Designing a minibinder for an AmmeMemoRadiSam system radical SAM enzyme

A tryptophan stood out on one helix of our target, an AmmeMemoRadiSam system radical SAM enzyme. Two methionines and a tyrosine shared that helix, and the edge of a beta strand ran nearby.

The target sequence was: MWFEITNLVVPTYTDDIDMIDEMCKWVAKYLGPDYPIHFSRFHPHYKLKSLPPTPVDFLEKARKVAMDNGLKFVYIGNVPGHEAENTYCPRCGRILIRRTGYVIREINIENSVCKFCGENIPGVWT

Our starting binder, 67 residues long, was: RRRRLQLHVRIDDEEIRRALEREFGVRADAGGVFFIDAGAYSEDRQARLAELIREGADLLVLNFRRN

Co-folded model of the target and the binder:
């Protein structure tokens, strides 16, 4: 079964980089490096409106930690226009799926492989 | 044992849902989502939990525990 992993980064609750590192180690150990993981930006809402939005710099740090732990498909969510919304080939680094928010702008995956270098890209591609 | 890794997992496969209920003593909420404190289990049981997730999950939310 293919699925995606989400971590909502909430200031004061889940914004501990050492705990994110532990989570990424758990994912790498038990699930492997191929499942997509999203670090989603928290925006204040009625129940938690006393908290600030998650700093984008923290989300970028979390993404780097995940990638340093070997996770291949690491995204930042709820930051429209951020380059980490795109899918990058884990082998050649070229953009495989260009996104702006929920809008897909470009797809460079053909027959479950990167069309530039031929790397197999796990997931449901139809 | 410290409770460090909370999982919210939605399982689409009925056989996998029943295995999770039987083996871990958990029930899905009204939305079909299991809440599981993975940090409470031994490594062998965490590996088994991960196996069920790989086989039957369609969504996984990971959170740290609050302590």
């Amino acid at each position: 079964m293919w699925f995606e992993i989400t971590n909502l980064v909430v200031p004061t609750y889940t914004d501990d980089i050492d705990m994110i590192d532990e989570m990424c180690k758990w994912v790498a150990k038990y699930l492997g490096p191929d499942y997509p993981i999203h670090f989603s930006r928290f925006h204040p809402h009625y129940k938690l409106k006393s908290l600030p939005p998650t700093p984008v710099d923290f989300l970028e740090k979390a993404r780097k930690v995940a990638m340093d732990n070997g996770l291949k498909f690491v995204y930042i969510g709820n930051v429209p226009g951020h380059e980490a919304e795109n899918t990058y080939c884990p082998r050649c680094g070229r953009i495989l799926i260009r996104r702006t928010g929920y809008v897909i702008r470009e797809i460079n995956i053909e027959n479950s492989v990167c069309k530039f270098c031929g790397e197999n890209i796990p997931g449901v591609w139809t | 044992r410290r409770r460090r890794l909370q999982l919210h997992v939605r399982i689409d496969d009925e056989e996998i849902r029943r295995a999770l209920e039987r083996e871990f003593g958990v029930r899905a909420d009204a939305g079909g989502v299991f809440f599981i404190d993975a940090g409470a289990y031994s490594e062998d049981r965490q590996a088994r939990l991960a196996e069920l997730i790989r086989e039957g999950a369609d969504l996984l939310v990971l959170n740290f525990r609050r302590n």

Every structure and outcome here came from a prediction model, so treat them as plausible guesses and not as measurements.

At the start, the binder's third strand paired with the target's strand through backbone hydrogen bonds. Its first strand lay against the tryptophan, target W26, and its second helix reached across target F3 and Y30. Each variant was made from, and compared with, the best design so far, which I'll call the working design. Mutations always refer to the binder.

We began with D12->P + V61->M. Loop residue D12 had grazed target M1, and V61, on the third strand, had rested on target T6. The prediction came out about level, so neither mutation was kept. Proline settled against M1 while methionine only brushed T6, perhaps trading one small contact for another.

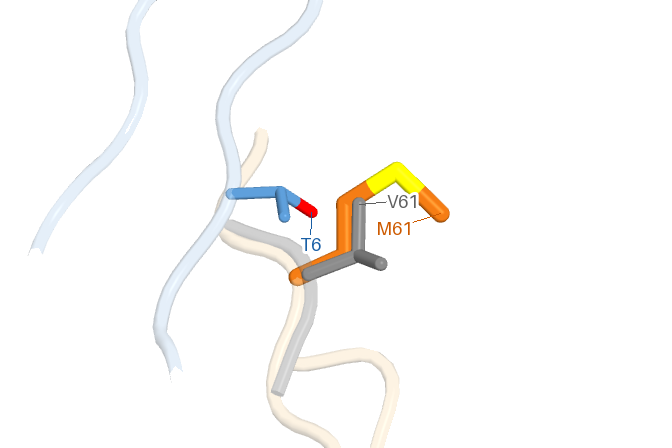
V61->M is shown beside target T6, with the old side chain in gray, the new one in orange and target residues in blue. Dashes in these pictures mark polar contacts in a single prediction; only those that persist from model to model count as bonds in the text.

F64->M replaced a third-strand phenylalanine that had lain against target M19, I20 and M23. This variant came out ahead in the prediction and became the working design. The methionine met target E22 and M23, while binder L62 gained contact with target W26, and binder N63 with target T14. A flexible chain probably fitted this helix face better than a rigid ring, letting its neighbors settle too.

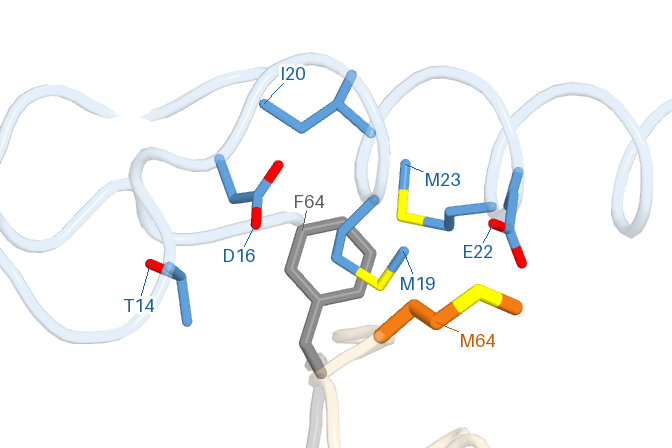
F64->M is shown with target M19, I20, E22 and M23.

In A50->V + R66->I, the second-helix alanine had touched target Y30, and the loop arginine had formed salt bridges with target D16 and D18 while leaning on M19. The pair came out far behind in the prediction. Isoleucine kept M19 but had no charge to offer the aspartates. Valine reached target W26 as well as Y30, but binder A47 lost Y30. Lost salt bridges, crowding between helices or both could have been responsible.

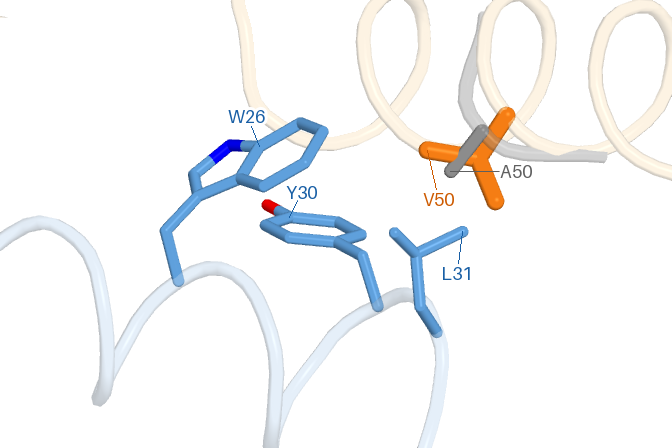
A50->V is shown with target W26, Y30 and L31.

E14->R + M64->F changed a first-helix glutamate with no lasting target contact, along with the methionine lying on target E22 and M23. In the prediction, it came out behind. The arginine found no stable partner either. The restored phenylalanine touched only target M19, and binder L62 and N63 lost their recently gained contacts. That reversal supported a preference for methionine, though the arginine may have contributed.

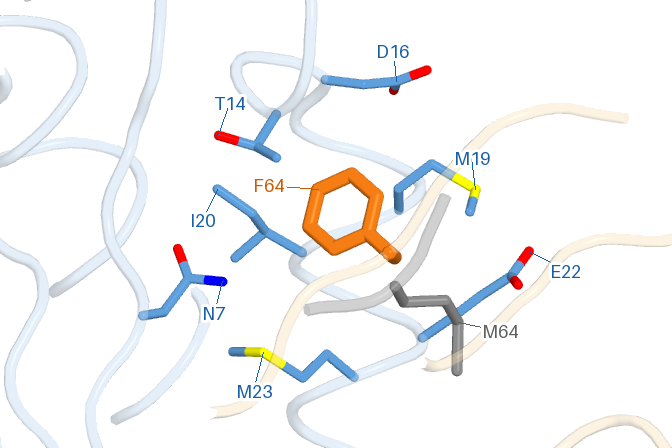
M64->F is shown with target T14, M19, E22 and M23.

Both mutations in L62->Q + R65->L fell on the third strand. L62 had made backbone hydrogen bonds to target T6 and N7 and pressed against M23 and W26, while R65 had rested on target Y13 and T14. This variant came out behind by a wide margin, and the binder was predicted to sit differently, with glutamine just grazing target F3 and leucine target I104. Burying a polar amide in a greasy patch was plausibly costly, but the two mutations were not tested apart.

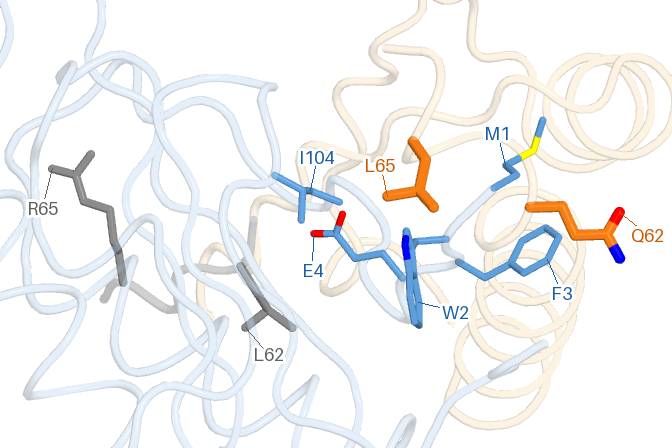
L62->Q + R65->L is shown near target F3 and I104, with the old binder laid onto the new pose.

Next came R54->M + A57->I. R54, on the second helix, had hydrogen-bonded to the backbones of target M1 and Y30 and lain along L31 and Y35. A57, in the following loop, had touched target F3. The variant came out far behind, and the model could not place it with confidence. Methionine lacks arginine's hydrogen-bonding tip and isoleucine needs more room than alanine, so either might have upset this end of the interface.

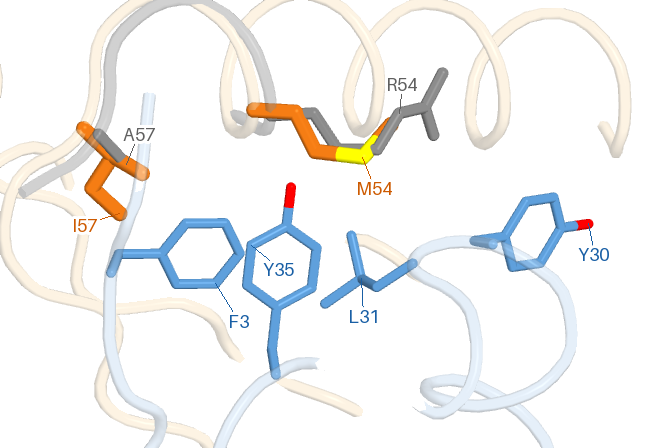
R54->M + A57->I is shown with target F3, Y30, L31 and Y35.

Back on the third strand, L59->V + N63->H altered a leucine that had skimmed target F3 and E4 and an asparagine that had touched target T14. The pair came out ahead in the prediction, and both were carried forward. Valine remained as peripheral as leucine, whereas histidine kept T14 and added a hydrogen bond to the backbone of target L8. That bond seemed the likelier source of the gain, although valine's preference for strands could also have helped.

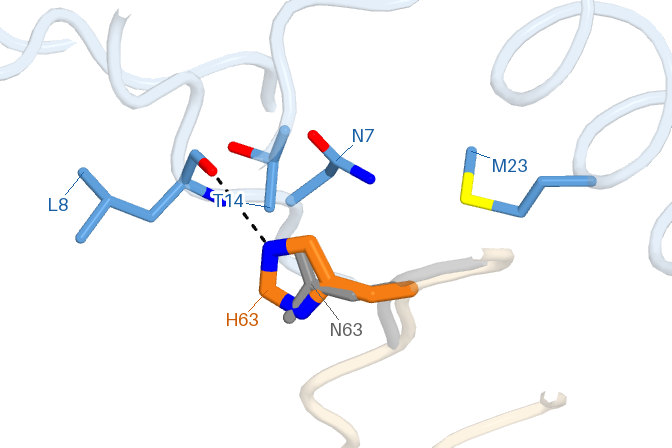
N63->H is shown with target N7, L8, T14 and M23.

E43->Y replaced the second-helix glutamate that had formed a salt bridge with target K29. This single mutation came out far behind in the prediction, leaving no reliable arrangement of the two proteins. A neutral ring cannot supply the charge that pairs with lysine, which suggested that the salt bridge helped to position the helix.

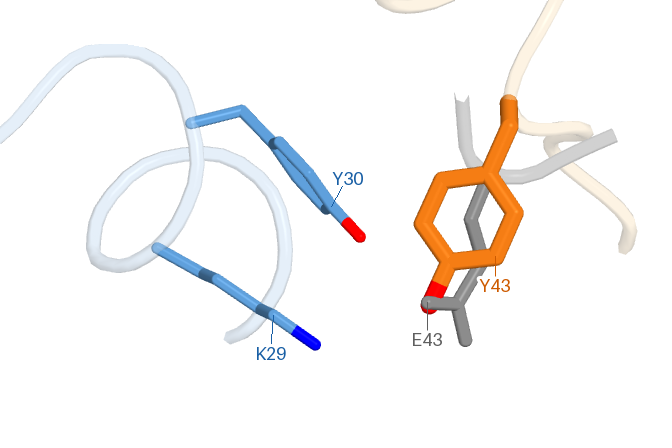
E43->Y is shown with target K29 and Y30.

Farther along that helix, I53->Q changed an isoleucine that had sat against target F3. It too came out far behind, with its modelled placement uncertain. Glutamine's amide needs water or hydrogen-bond partners, and the phenylalanine surface presumably offered little in exchange for shedding that water.

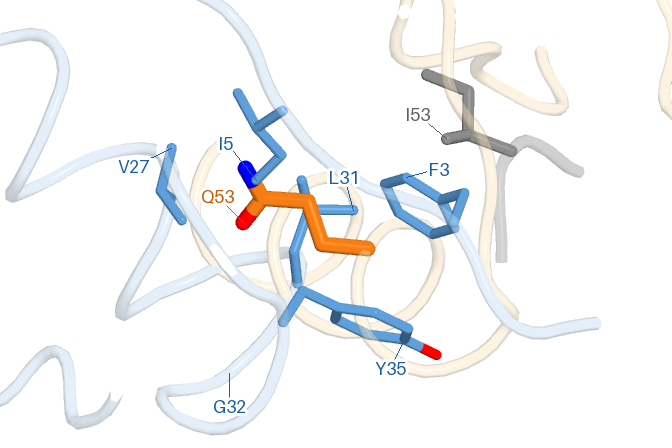
I53->Q is shown near target F3, I5, L31 and Y35, with the variant laid onto the earlier design's pose.

On the first strand, L5->W enlarged a leucine that had touched target W26. The variant came out behind in the prediction. Yet the tryptophan contacted target M19, M23 and W26 and hydrogen-bonded to E22. Elsewhere, alongside a few gains, binder L62 lost target W26, binder R54 lost target L31, and binder H63 lost its bond to target L8. The large ring may have won its contacts by displacing more useful ones.

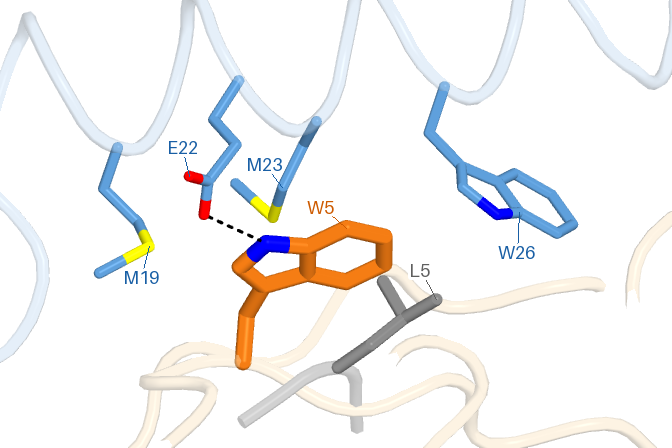
L5->W is shown with target M19, E22, M23 and W26.

D58->N + L60->K took us to the beginning of the third strand. D58 had only brushed target W2, F3 and E4, while L60 had nestled against target F3 and I5 and paired with the backbones of E4 and T6. In the prediction, this pair came out a long way behind. The binder shifted, asparagine stayed marginal, and lysine retained only the backbone bond to E4. A charge in a hydrophobic spot probably loosened the strand pairing, though the lysine was not tested alone.

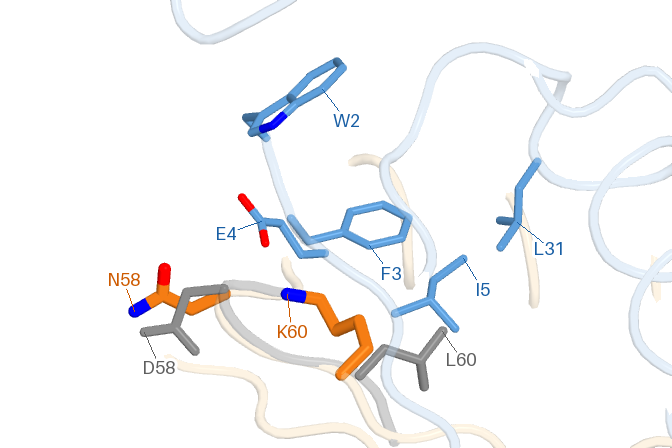
D58->N + L60->K is shown with target W2, F3, E4, I5 and L31.

In R3->E + R65->W, loop residue R3 had touched target M19 and formed a salt bridge with E22, while R65 by then only skimmed target Y13 and M19. The variant came out behind in the prediction. Glutamate kept M19 but put its negative charge close to E22, tryptophan made no closer contact than arginine had, and binder R66 lost its bridge to target D18. Repulsion from this acidic region was a likely contributor.

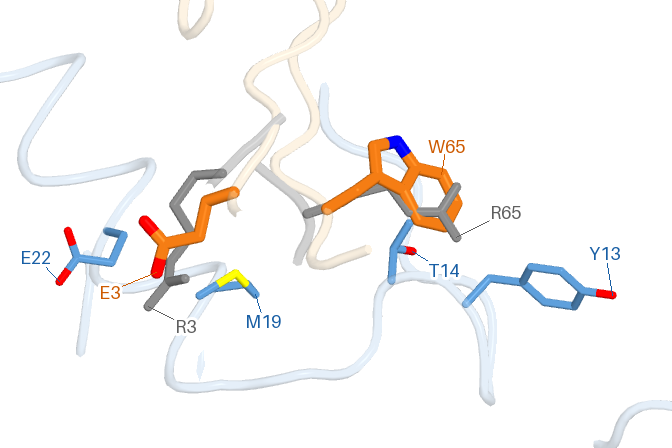
R3->E + R65->W is shown with target Y13, T14, M19 and E22.

H8->R + V61->E changed a first-strand histidine with no consistent target contact and the valine resting on target T6. This variant came out ahead in the prediction and took over as the working design. Arginine still had no regular partner on the target, glutamate lightly touched target T6 and L8, and binder R65 regained target T14. Those contacts did little to explain the gain. The opposite charges might have steadied the binder's own sheet, but that was conjecture.

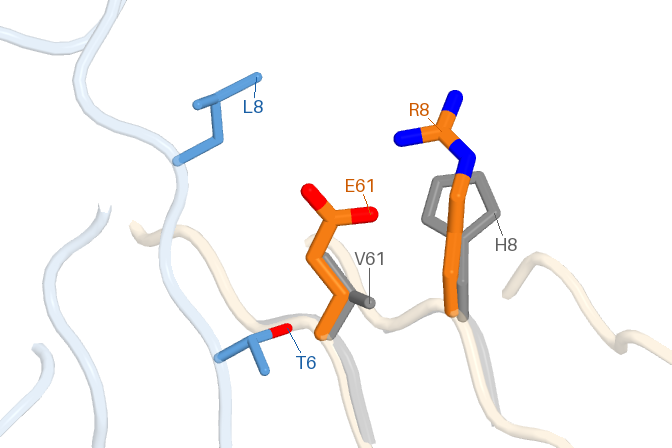
H8->R + V61->E is shown with target T6 and L8.

L5->I + R54->F revisited the leucine on target W26 and the arginine that engaged target M1, Y30, L31 and Y35. Together they came out far behind in the prediction. Isoleucine preserved the W26 contact, but phenylalanine kept only Y35, and both hydrogen bonds disappeared. That pointed toward the loss of arginine, as the earlier methionine variant had allowed, although each carried a second mutation.

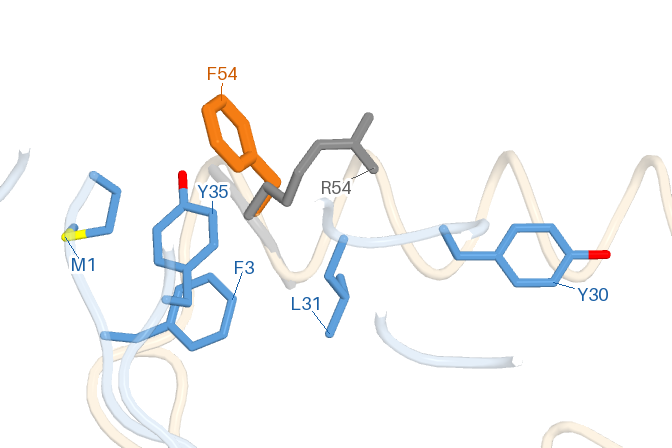
R54->F is shown with target M1, F3, Y30, L31 and Y35.

With L7->R + L60->I, two leucines changed. L7, on the first strand, had grazed target W26, and L60 had touched target F3 while pairing with E4 and T6. The variant came out far behind, and the prediction gave no trustworthy placement. Arginine may have brought charge into a nonpolar region, or isoleucine's branching near the backbone may have fitted poorly beside F3.

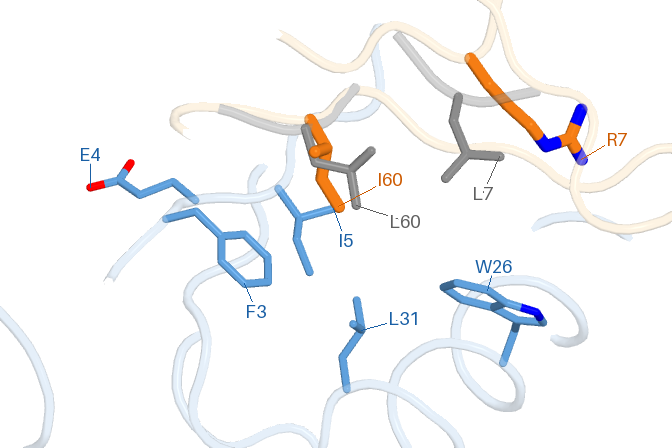
L7->R + L60->I is shown with target F3, E4, I5, W26 and L31.

L7->Y changed only the leucine at the fringe of target W26. It came out behind in the prediction. Tyrosine made fuller contact with W26, but binder A57 lost target F3, and binder R65 lost a hydrogen bond to the backbone of target Y13. As at binder position 5, extra bulk near the tryptophan seemed to disturb contacts farther away.

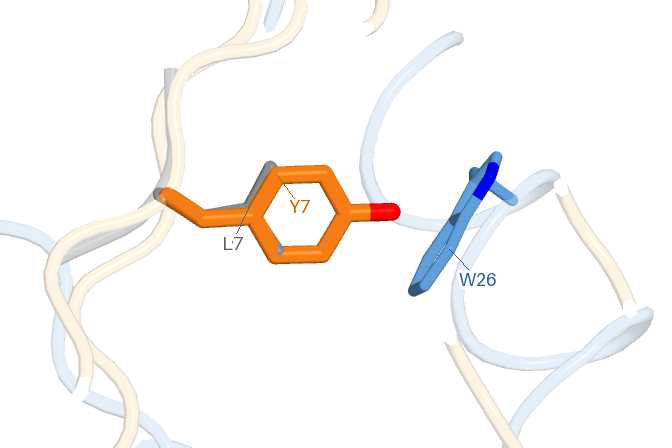
L7->Y is shown beside target W26.

I53->V trimmed one carbon from the second-helix residue lying on target F3. The prediction came out roughly even, and the working design kept isoleucine. Valine held on to F3, and binder L62 gained target I5, though binder R54 lost target M1 and L31. Set beside the glutamine result, this suggested that nonpolar character mattered more here than exact size.

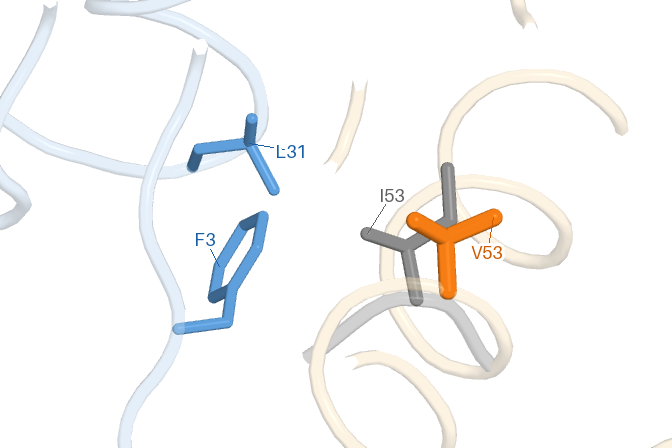
I53->V is shown with target F3 and L31.

The best design overall therefore carried H8->R + L59->V + V61->E + N63->H + F64->M. It came out far ahead of the starting binder in the prediction, with a confidently modelled interface.

Its sequence was: RRRRLQLRVRIDDEEIRRALEREFGVRADAGGVFFIDAGAYSEDRQARLAELIREGADVLELHMRRN

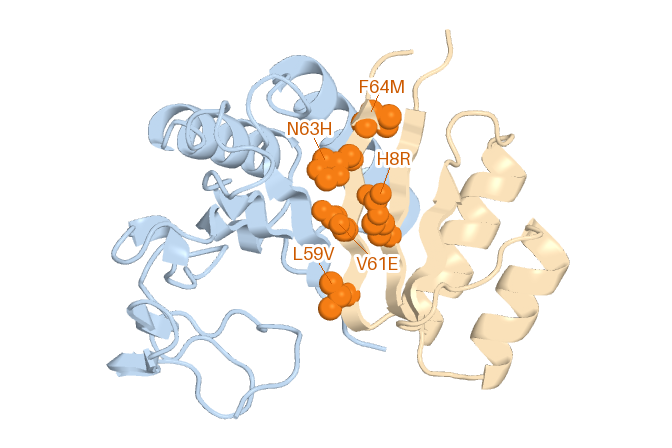
The whole final complex is shown with the target in pale blue, the binder in pale orange and the side chains that differ from the start as orange spheres.

So what did this target want from a binder? The predictions favored a strand paired along target E4 to L8, with binder leucines at 60 and 62 covering target F3, M23 and W26. They preferred flexible methionine to phenylalanine at binder position 64, and favored a design whose histidine at 63 reached the target's backbone. On the binder's second helix, they favored glutamate at 43 opposite target K29 and isoleucine or valine at 53 against target F3. Less certainly, since the evidence came from paired mutations, they favored small residues at binder positions 50 and 57, a hydrogen-bonding arginine at 54, and arginines at 3 and 66 facing the target's acidic D16, D18 and E22.

The changes to avoid, by these predictions, were polar or charged side chains at the hydrophobic contacts, broken salt bridges, and large aromatic rings at binder positions 5 and 7, even when those rings touched more of the target.